The target is the ribonuclease P protein component from Aeriscardovia sp.

Target sequence: MNPTLGRVRKHSEFLEVCRGPRTASPHLVFHYSLSSGTGVDFGFSVPKAVGCAVERNKVKRRLRACCRDLAGSLPEGARVVLRARPSAAAAGFWDLHSEVEGAFLKIASEA

Starting nanobody, numbered sequentially along the chain: QVQLVESGGGLVQAGGSLRLSCAASGFTVSNFAMGWYRQAPGKEREFVAAIEPRDDETYYADSVKGRFTISRDNAKNTVYLQMNSLKPEDTAVYYCAVGLRAYRFERDRYPYWGQGTQVTVSS

A model of the two together, with the target as the first chain:
């Protein structure tokens, strides 16, 4: 059973996370915040450079699936914004998954 | 930075023993899944052993069961592969990997890998 994926709902919170620390992989950029709050929440940015609306929605759904699978590794209060690079549209699912796993491992190691 | 450094490889006669070490930095080994893989010349990298975080459940390839033991030393932040009853077929470069879960038979699923250490078993 997969837990419900927490969302960064407020635009101001999204922007705050994007101003914080970052780590990058071949297809993705991660911005994150480790706060004293509760829950683990995700935001997604898939810019127009990635492709058409259909392609962008596919990338977004795949990144959500990766986050749902791996979110249990992150500490309470974590907020992560995933930004797709243009190359993400052509990446394999498991390439994206490994990149998300690597970022989450790095983020979790800083908690 | 997440880093893994293997050591302990070398030349050993068949029937002998060798212990490989994987020194970790940038993370605590007990919090993450660690694995050993090997690659012989002209072959694809194959699963050898893995250890899960926290509960230390271990998994082994059938070809090494009963001969190899994976373990971790939290004080030294190091994972070991004890290799006993070595055979020429065990000749390979051995790699350490770390991820959020143990990937047994799925090559290249781990996000971080070490540089490898050569093990050569002579007959």
């Amino acid at each position: 059973m997969n837990p419900t994926l927490g969302r960064v709902r407020k635009h101001s919170e999204f922007l705050e996370v994007c101003r914080g620390p970052r780590t990058a992989s071949p297809h993705l950029v991660f911005h994150y915040s480790l706060s004293s709050g509760t829950g683990v929440d995700f935001g997604f940015s898939v810019p127009k450079a990635v492709g058409c609306a259909v392609e962008r929605n596919k990338v977004k759904r795949r990144l959500r699936a990766c986050c749902r699978d791996l979110a249990g590794s992150l500490p309470e209060g974590a907020r992560v914004v995933l930004r797709a690079r243009p190359s993400a549209a052509a990446a394999g699912f498991w390439d994206l998954h490994s990149e998300v796993e690597g970022a989450f491992l790095k983020i979790a190691s800083e908690a | 930075q997440v880093q893994l450094v293997e050591s302990g490889g070398g030349l050993v006669q068949a029937g002998g023993s060798l212990r490989l070490s994987c020194a970790a930095s940038g993370f605590t080994v007990s919090n993450f899944a660690m694995g050993w893989y090997r690659q012989a010349p002209g072959k694809e990298r194959e699963f050898v052993a893995a250890i899960e975080p926290r509960d230390d459940e271990t998994y082994y390839a059938d070809s090494v069961k009963g001969r190899f033991t994976i373990s971790r030393d939290n004080a030294k932040n190091t994972v070991y592969l004890q290799m006993n009853s070595l055979k020429p077929e065990d000749t390979a470069v051995y790699y350490c990997a770390v991820g959020l879960r143990a990937y047994r038979f799925e090559r290249d699923r781990y996000p971080y890998w070490g540089q490898g250490t050569q093990v050569t078993v002579s007959s």

All structures and binding changes described here are computed predictions, not laboratory measurements.

Problem: How does the binder fare with Leu100→Tyr in CDR3?

Solution: The mutant scores far below the starting design. Leu100 nestles against the target's Ser73, Glu101 and Leu105, and its backbone hydrogen-bonds to Glu101. With tyrosine, no reliable binding pose emerges, perhaps because the ring is too bulky.

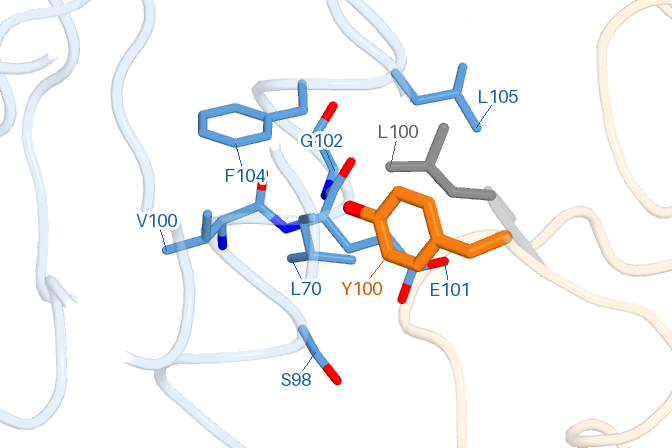
Leu100→Tyr overlaid on the earlier pose near target Leu70, Glu101 and Leu105, with the old side chain gray, the new orange and target residues blue. In every panel, a dashed line is a polar contact in that particular model; some don't hold up in repeat predictions, and the text doesn't count them.

Problem: What about Gly26→Trp + Tyr103→Lys, in CDR1 and CDR3?

Solution: This pair lands far below the running best, still the starting design. Gly26 makes a backbone hydrogen bond to target Ser109, while Tyr103 leans on and hydrogen-bonds to target Glu101. Lysine could in principle pair with that glutamate, but the mutant's placement is uncertain, and either replacement may be responsible.

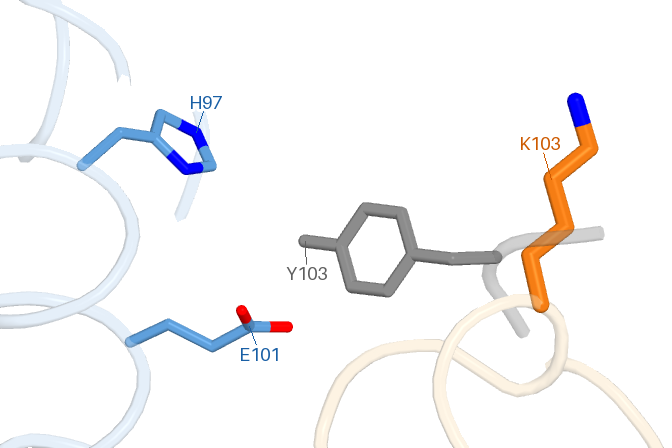
Tyr103→Lys beside target His97 and Glu101.

Problem: What does Pro111→Ala + Tyr112→Gly do at the end of CDR3?

Solution: It scores far below the running best. Pro111 rests on the target's helix at Glu101 and Gly102. Tyr112 covers Gly102 and Leu105 and hydrogen-bonds to the Gly102 backbone. Glycine leaves a helix surface open to rings, and removing both plausibly explains why the model finds no dependable pose.

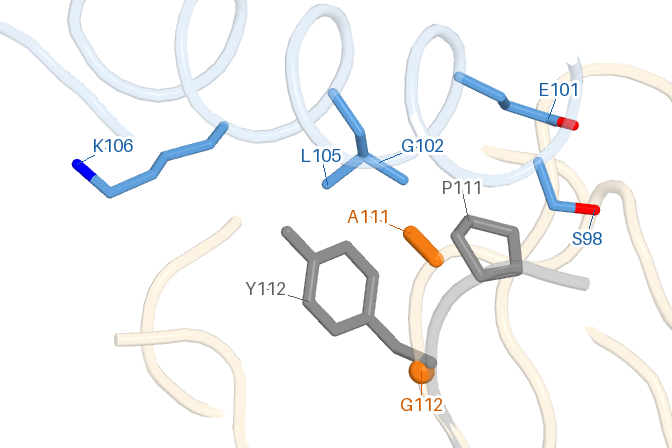
Pro111→Ala + Tyr112→Gly overlaid on the earlier pose near target Glu101, Gly102 and Leu105.

Problem: And Pro111→Val + Tyr112→Phe?

Solution: Again the score is far below the running best. Phenylalanine keeps the ring but lacks the hydroxyl that could bond to target Gly102, while valine gives up proline's backbone constraint. The pose is unresolved, and the two effects cannot be separated.

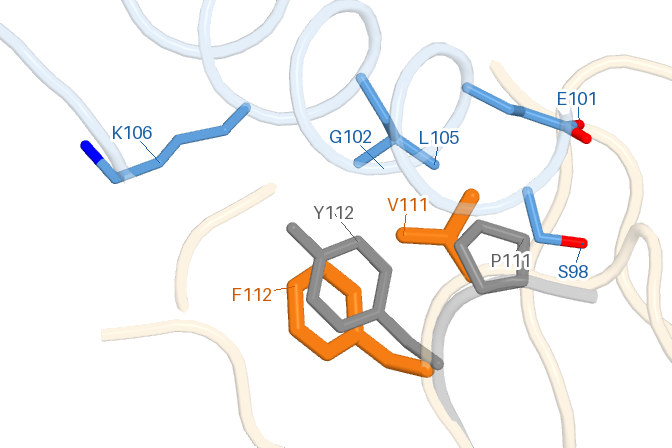
Pro111→Val + Tyr112→Phe overlaid on the earlier pose near target Glu101, Gly102 and Leu105.

Problem: How does Phe105→Asp in the binder's CDR3 compare?

Solution: It scores above the running best and takes its place. Neither side chain touches the target consistently, so contacts do not explain the gain. Aspartate may suit the loop's shape or its exposure to water.

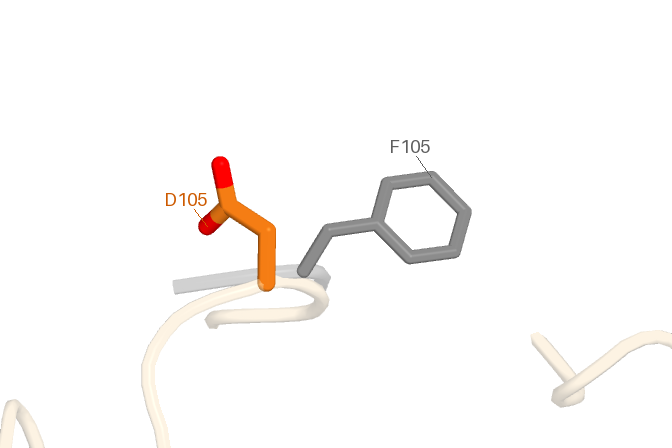
Phe105→Asp, with no target residue close enough to draw.

Problem: With Asp105 carried forward, what follows from Arg109→Gly in CDR3?

Solution: The score drops far below the running best. Arg109 lies against target Trp94, whose aromatic face suits arginine's long chain and flat, charged tip. Glycine only grazes target Glu101, so the lost packing is a likely cause, possibly with added loop flexibility.

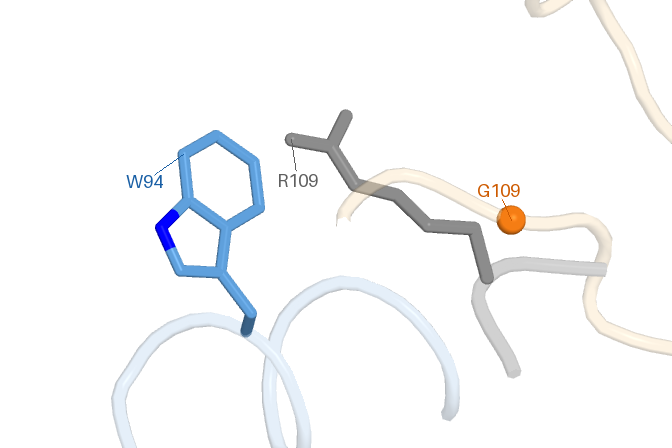
Arg109→Gly beside target Trp94.

Problem: What happens next door with Tyr110→Arg?

Solution: This mutant scores far below the running best. Tyr110 merely brushes target Ser98, yet arginine leaves the binder without a trustworthy pose. So faint a contact explains little; the ring may instead support CDR3.

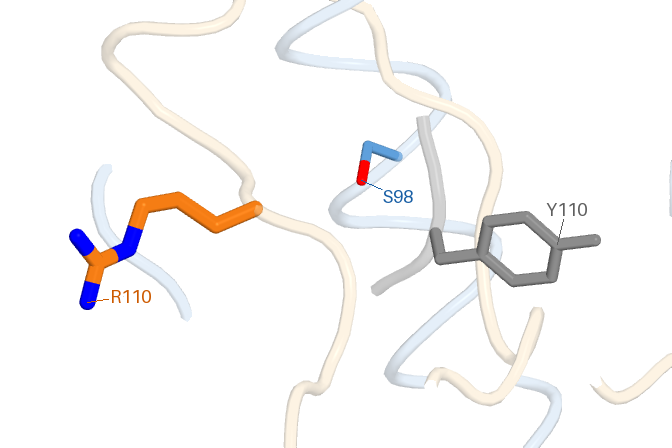
Tyr110→Arg overlaid on the earlier pose near target Ser98.

Problem: Where does Leu100→His place the binder?

Solution: Far below the running best. Leucine's fit against target Ser73, Glu101 and Leu105 gives way to an uncertain pose. Histidine, like tyrosine, is flat and carries polar atoms, suggesting that this spot prefers a branched aliphatic side chain.

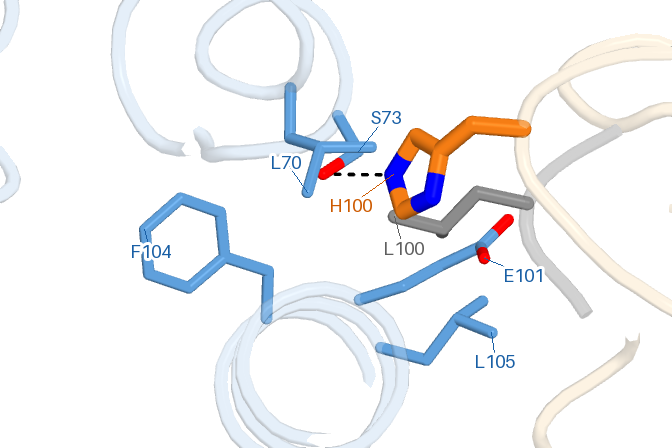
Leu100→His among target Leu70, Ser73, Glu101 and Leu105.

Problem: What comes of Phe32→His + Tyr112→Gln, in CDR1 and CDR3?

Solution: Together they score far below the running best. Phe32 covers target Leu105 and Ala108, and Tyr112 also meets Leu105. Two more polar side chains probably suit this hydrophobic patch poorly, and no clear pose is predicted.

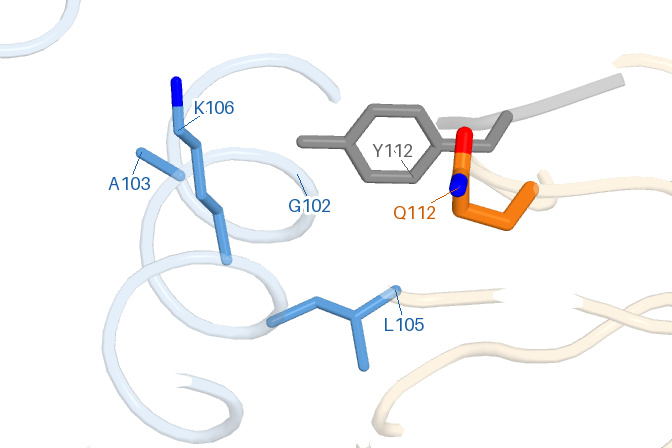
Tyr112→Gln near target Gly102, Leu105 and Lys106.

Problem: How does Ala102→Val + Asp108→Gly in CDR3 turn out?

Solution: The mutant scores above the running best, and both replacements are kept. Neither position holds a lasting target contact before or after. Valine restricts a backbone and glycine frees it, so loop shape may matter, but neither can be credited alone.

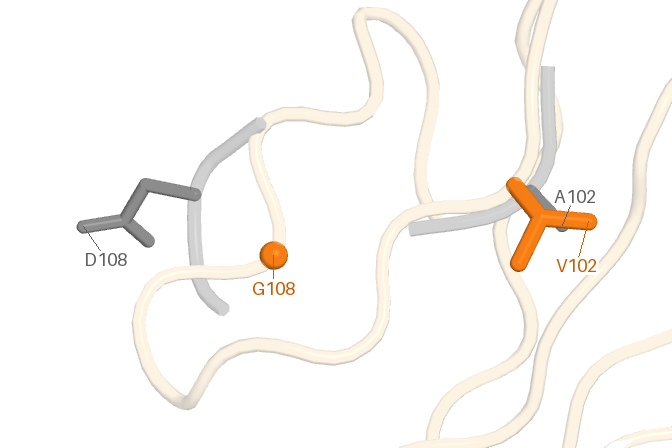
Ala102→Val + Asp108→Gly, with the old binder overlaid on the new pose and no target residue close enough to draw.

Problem: On this background, what does Gly26→Tyr + Phe32→Leu do in CDR1?

Solution: It scores below the running best. Tyr26 trades the backbone bond to target Ser109 for packing against target Lys106 and a hydrogen bond to target Glu110. Leu32 keeps target Leu105 but misses Ala108. Binder Phe27 gains target Leu105 and Ser109, and binder Arg101 adds a backbone bond to Glu101, while binder Val98 loses Leu105. The new contacts apparently fail to compensate.

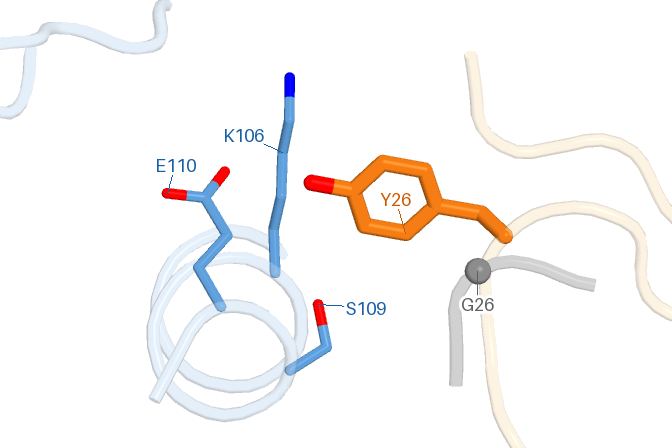
Gly26→Tyr near target Lys106, Ser109 and Glu110.

Problem: How does Leu100→Tyr fare in the current running best?

Solution: It scores far below it. This time there is a pose: tyrosine touches target Leu70, Gly72, Ser73 and Glu101 and keeps the backbone bond, but loses Leu105. Binder Val2 picks up that leucine, while the binder's Gly26 and Phe32 lose target Ser109 and Ala108, respectively. The ring seems to shift the binder at CDR1's expense.

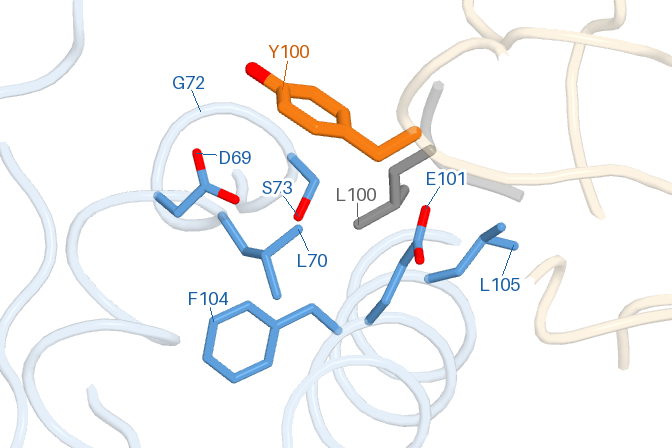
Leu100→Tyr among target Leu70, Gly72, Ser73, Glu101 and Leu105.

Problem: What is the effect of Tyr112→Pro?

Solution: The score falls far below the running best. Proline can supply neither tyrosine's hydrogen bond to target Gly102 nor its broad cover of Gly102 and Leu105, and it may distort the backbone. The binder has no convincing placement.

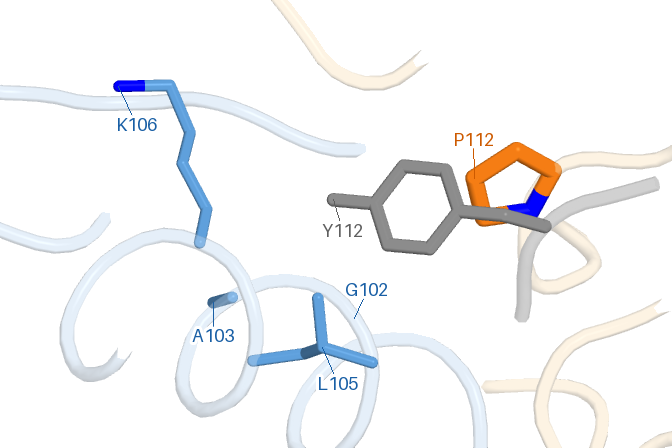
Tyr112→Pro overlaid on the earlier pose near target Gly102, Leu105 and Lys106.

Problem: What about Phe32→Leu + Arg101→Thr, in CDR1 and CDR3?

Solution: This combination scores far below the running best. Arg101 forms a salt bridge and a hydrogen bond with target Asp69; the short, neutral threonine bonds to target Glu101 instead. Leu32 again misses target Ala108. Binder Phe27 gains target Leu105, and binder Arg107 and Arg109 form salt bridges with target Asp95, but the Gly26 bond and Val98 packing disappear. Losing Asp69 probably contributes, though it is not tested alone.

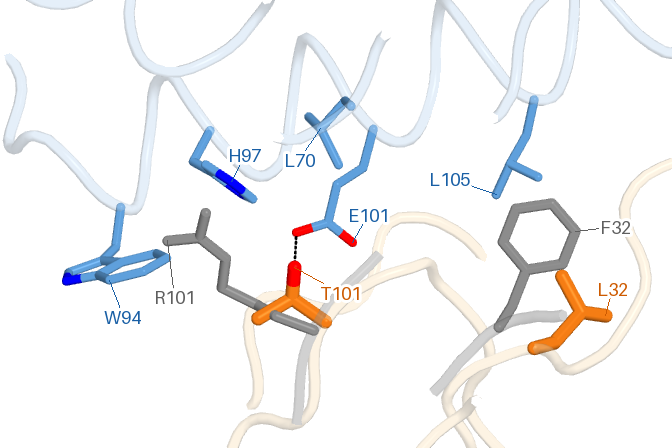
Phe32→Leu + Arg101→Thr, with the old binder overlaid on the new pose near target His97, Glu101 and Leu105.

Problem: How does Gly99→His in CDR3 perform?

Solution: It comes in far below the running best. Gly99 only skims target Glu101 and Leu105, and histidine yields no credible pose. There may be no room for a ring, or the loop may need glycine's backbone freedom.

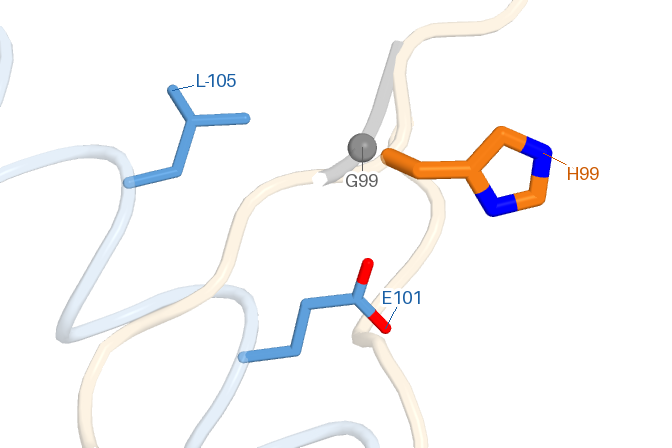
Gly99→His overlaid on the earlier pose near target Glu101 and Leu105.

Problem: What does Pro111→Ala do by itself?

Solution: Even alone, it scores far below the running best. Alanine keeps the contact with target Glu101 but loses Gly102. Proline's ring probably both covers the helix and stiffens the loop.

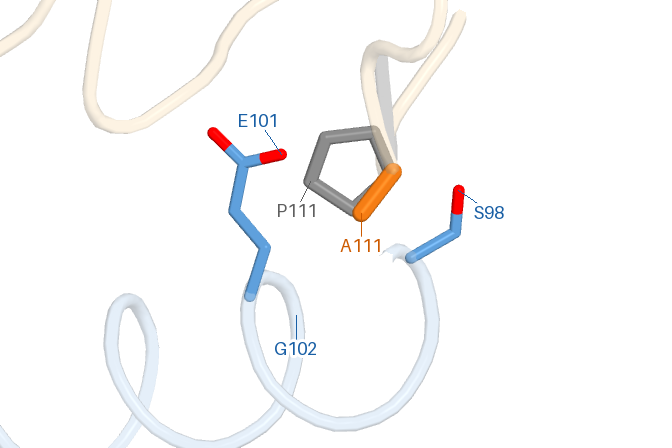
Pro111→Ala near target Ser98, Glu101 and Gly102.

The best design overall carries Ala102→Val + Phe105→Asp + Asp108→Gly and scores far above the start, with a confidently predicted interface.

Final sequence: QVQLVESGGGLVQAGGSLRLSCAASGFTVSNFAMGWYRQAPGKEREFVAAIEPRDDETYYADSVKGRFTISRDNAKNTVYLQMNSLKPEDTAVYYCAVGLRVYRDERGRYPYWGQGTQVTVSS

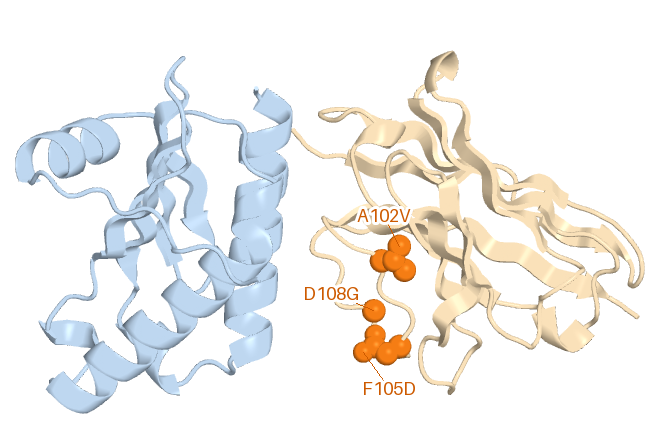
The final complex, with the target pale blue, the binder pale orange and side chains that differ from the start as orange spheres.

The predictions favor a binder that covers the target's helix at Glu101, Gly102 and Leu105. Single replacements support an aliphatic Leu100, a tiny Gly99, the rings of Pro111 and Tyr112, an aromatic Tyr110, and Arg109 against target Trp94. Paired replacements suggest, less firmly, keeping the binder's Phe32 over target Leu105 and Ala108, positive Arg101 at target Asp69, Tyr103 at target Glu101, and Gly26 at target Ser109. Binder Val98 also meets Leu105 but is never varied.

They disfavor rings at binder positions 99 and 100, polar replacements over target Leu105, and trimming the side chains that meet the target's Gly102 or Trp94. Extra contacts do not guarantee stronger predicted binding: the gains here come from CDR3 positions with no persistent target contact, while the contacting residues stay unchanged.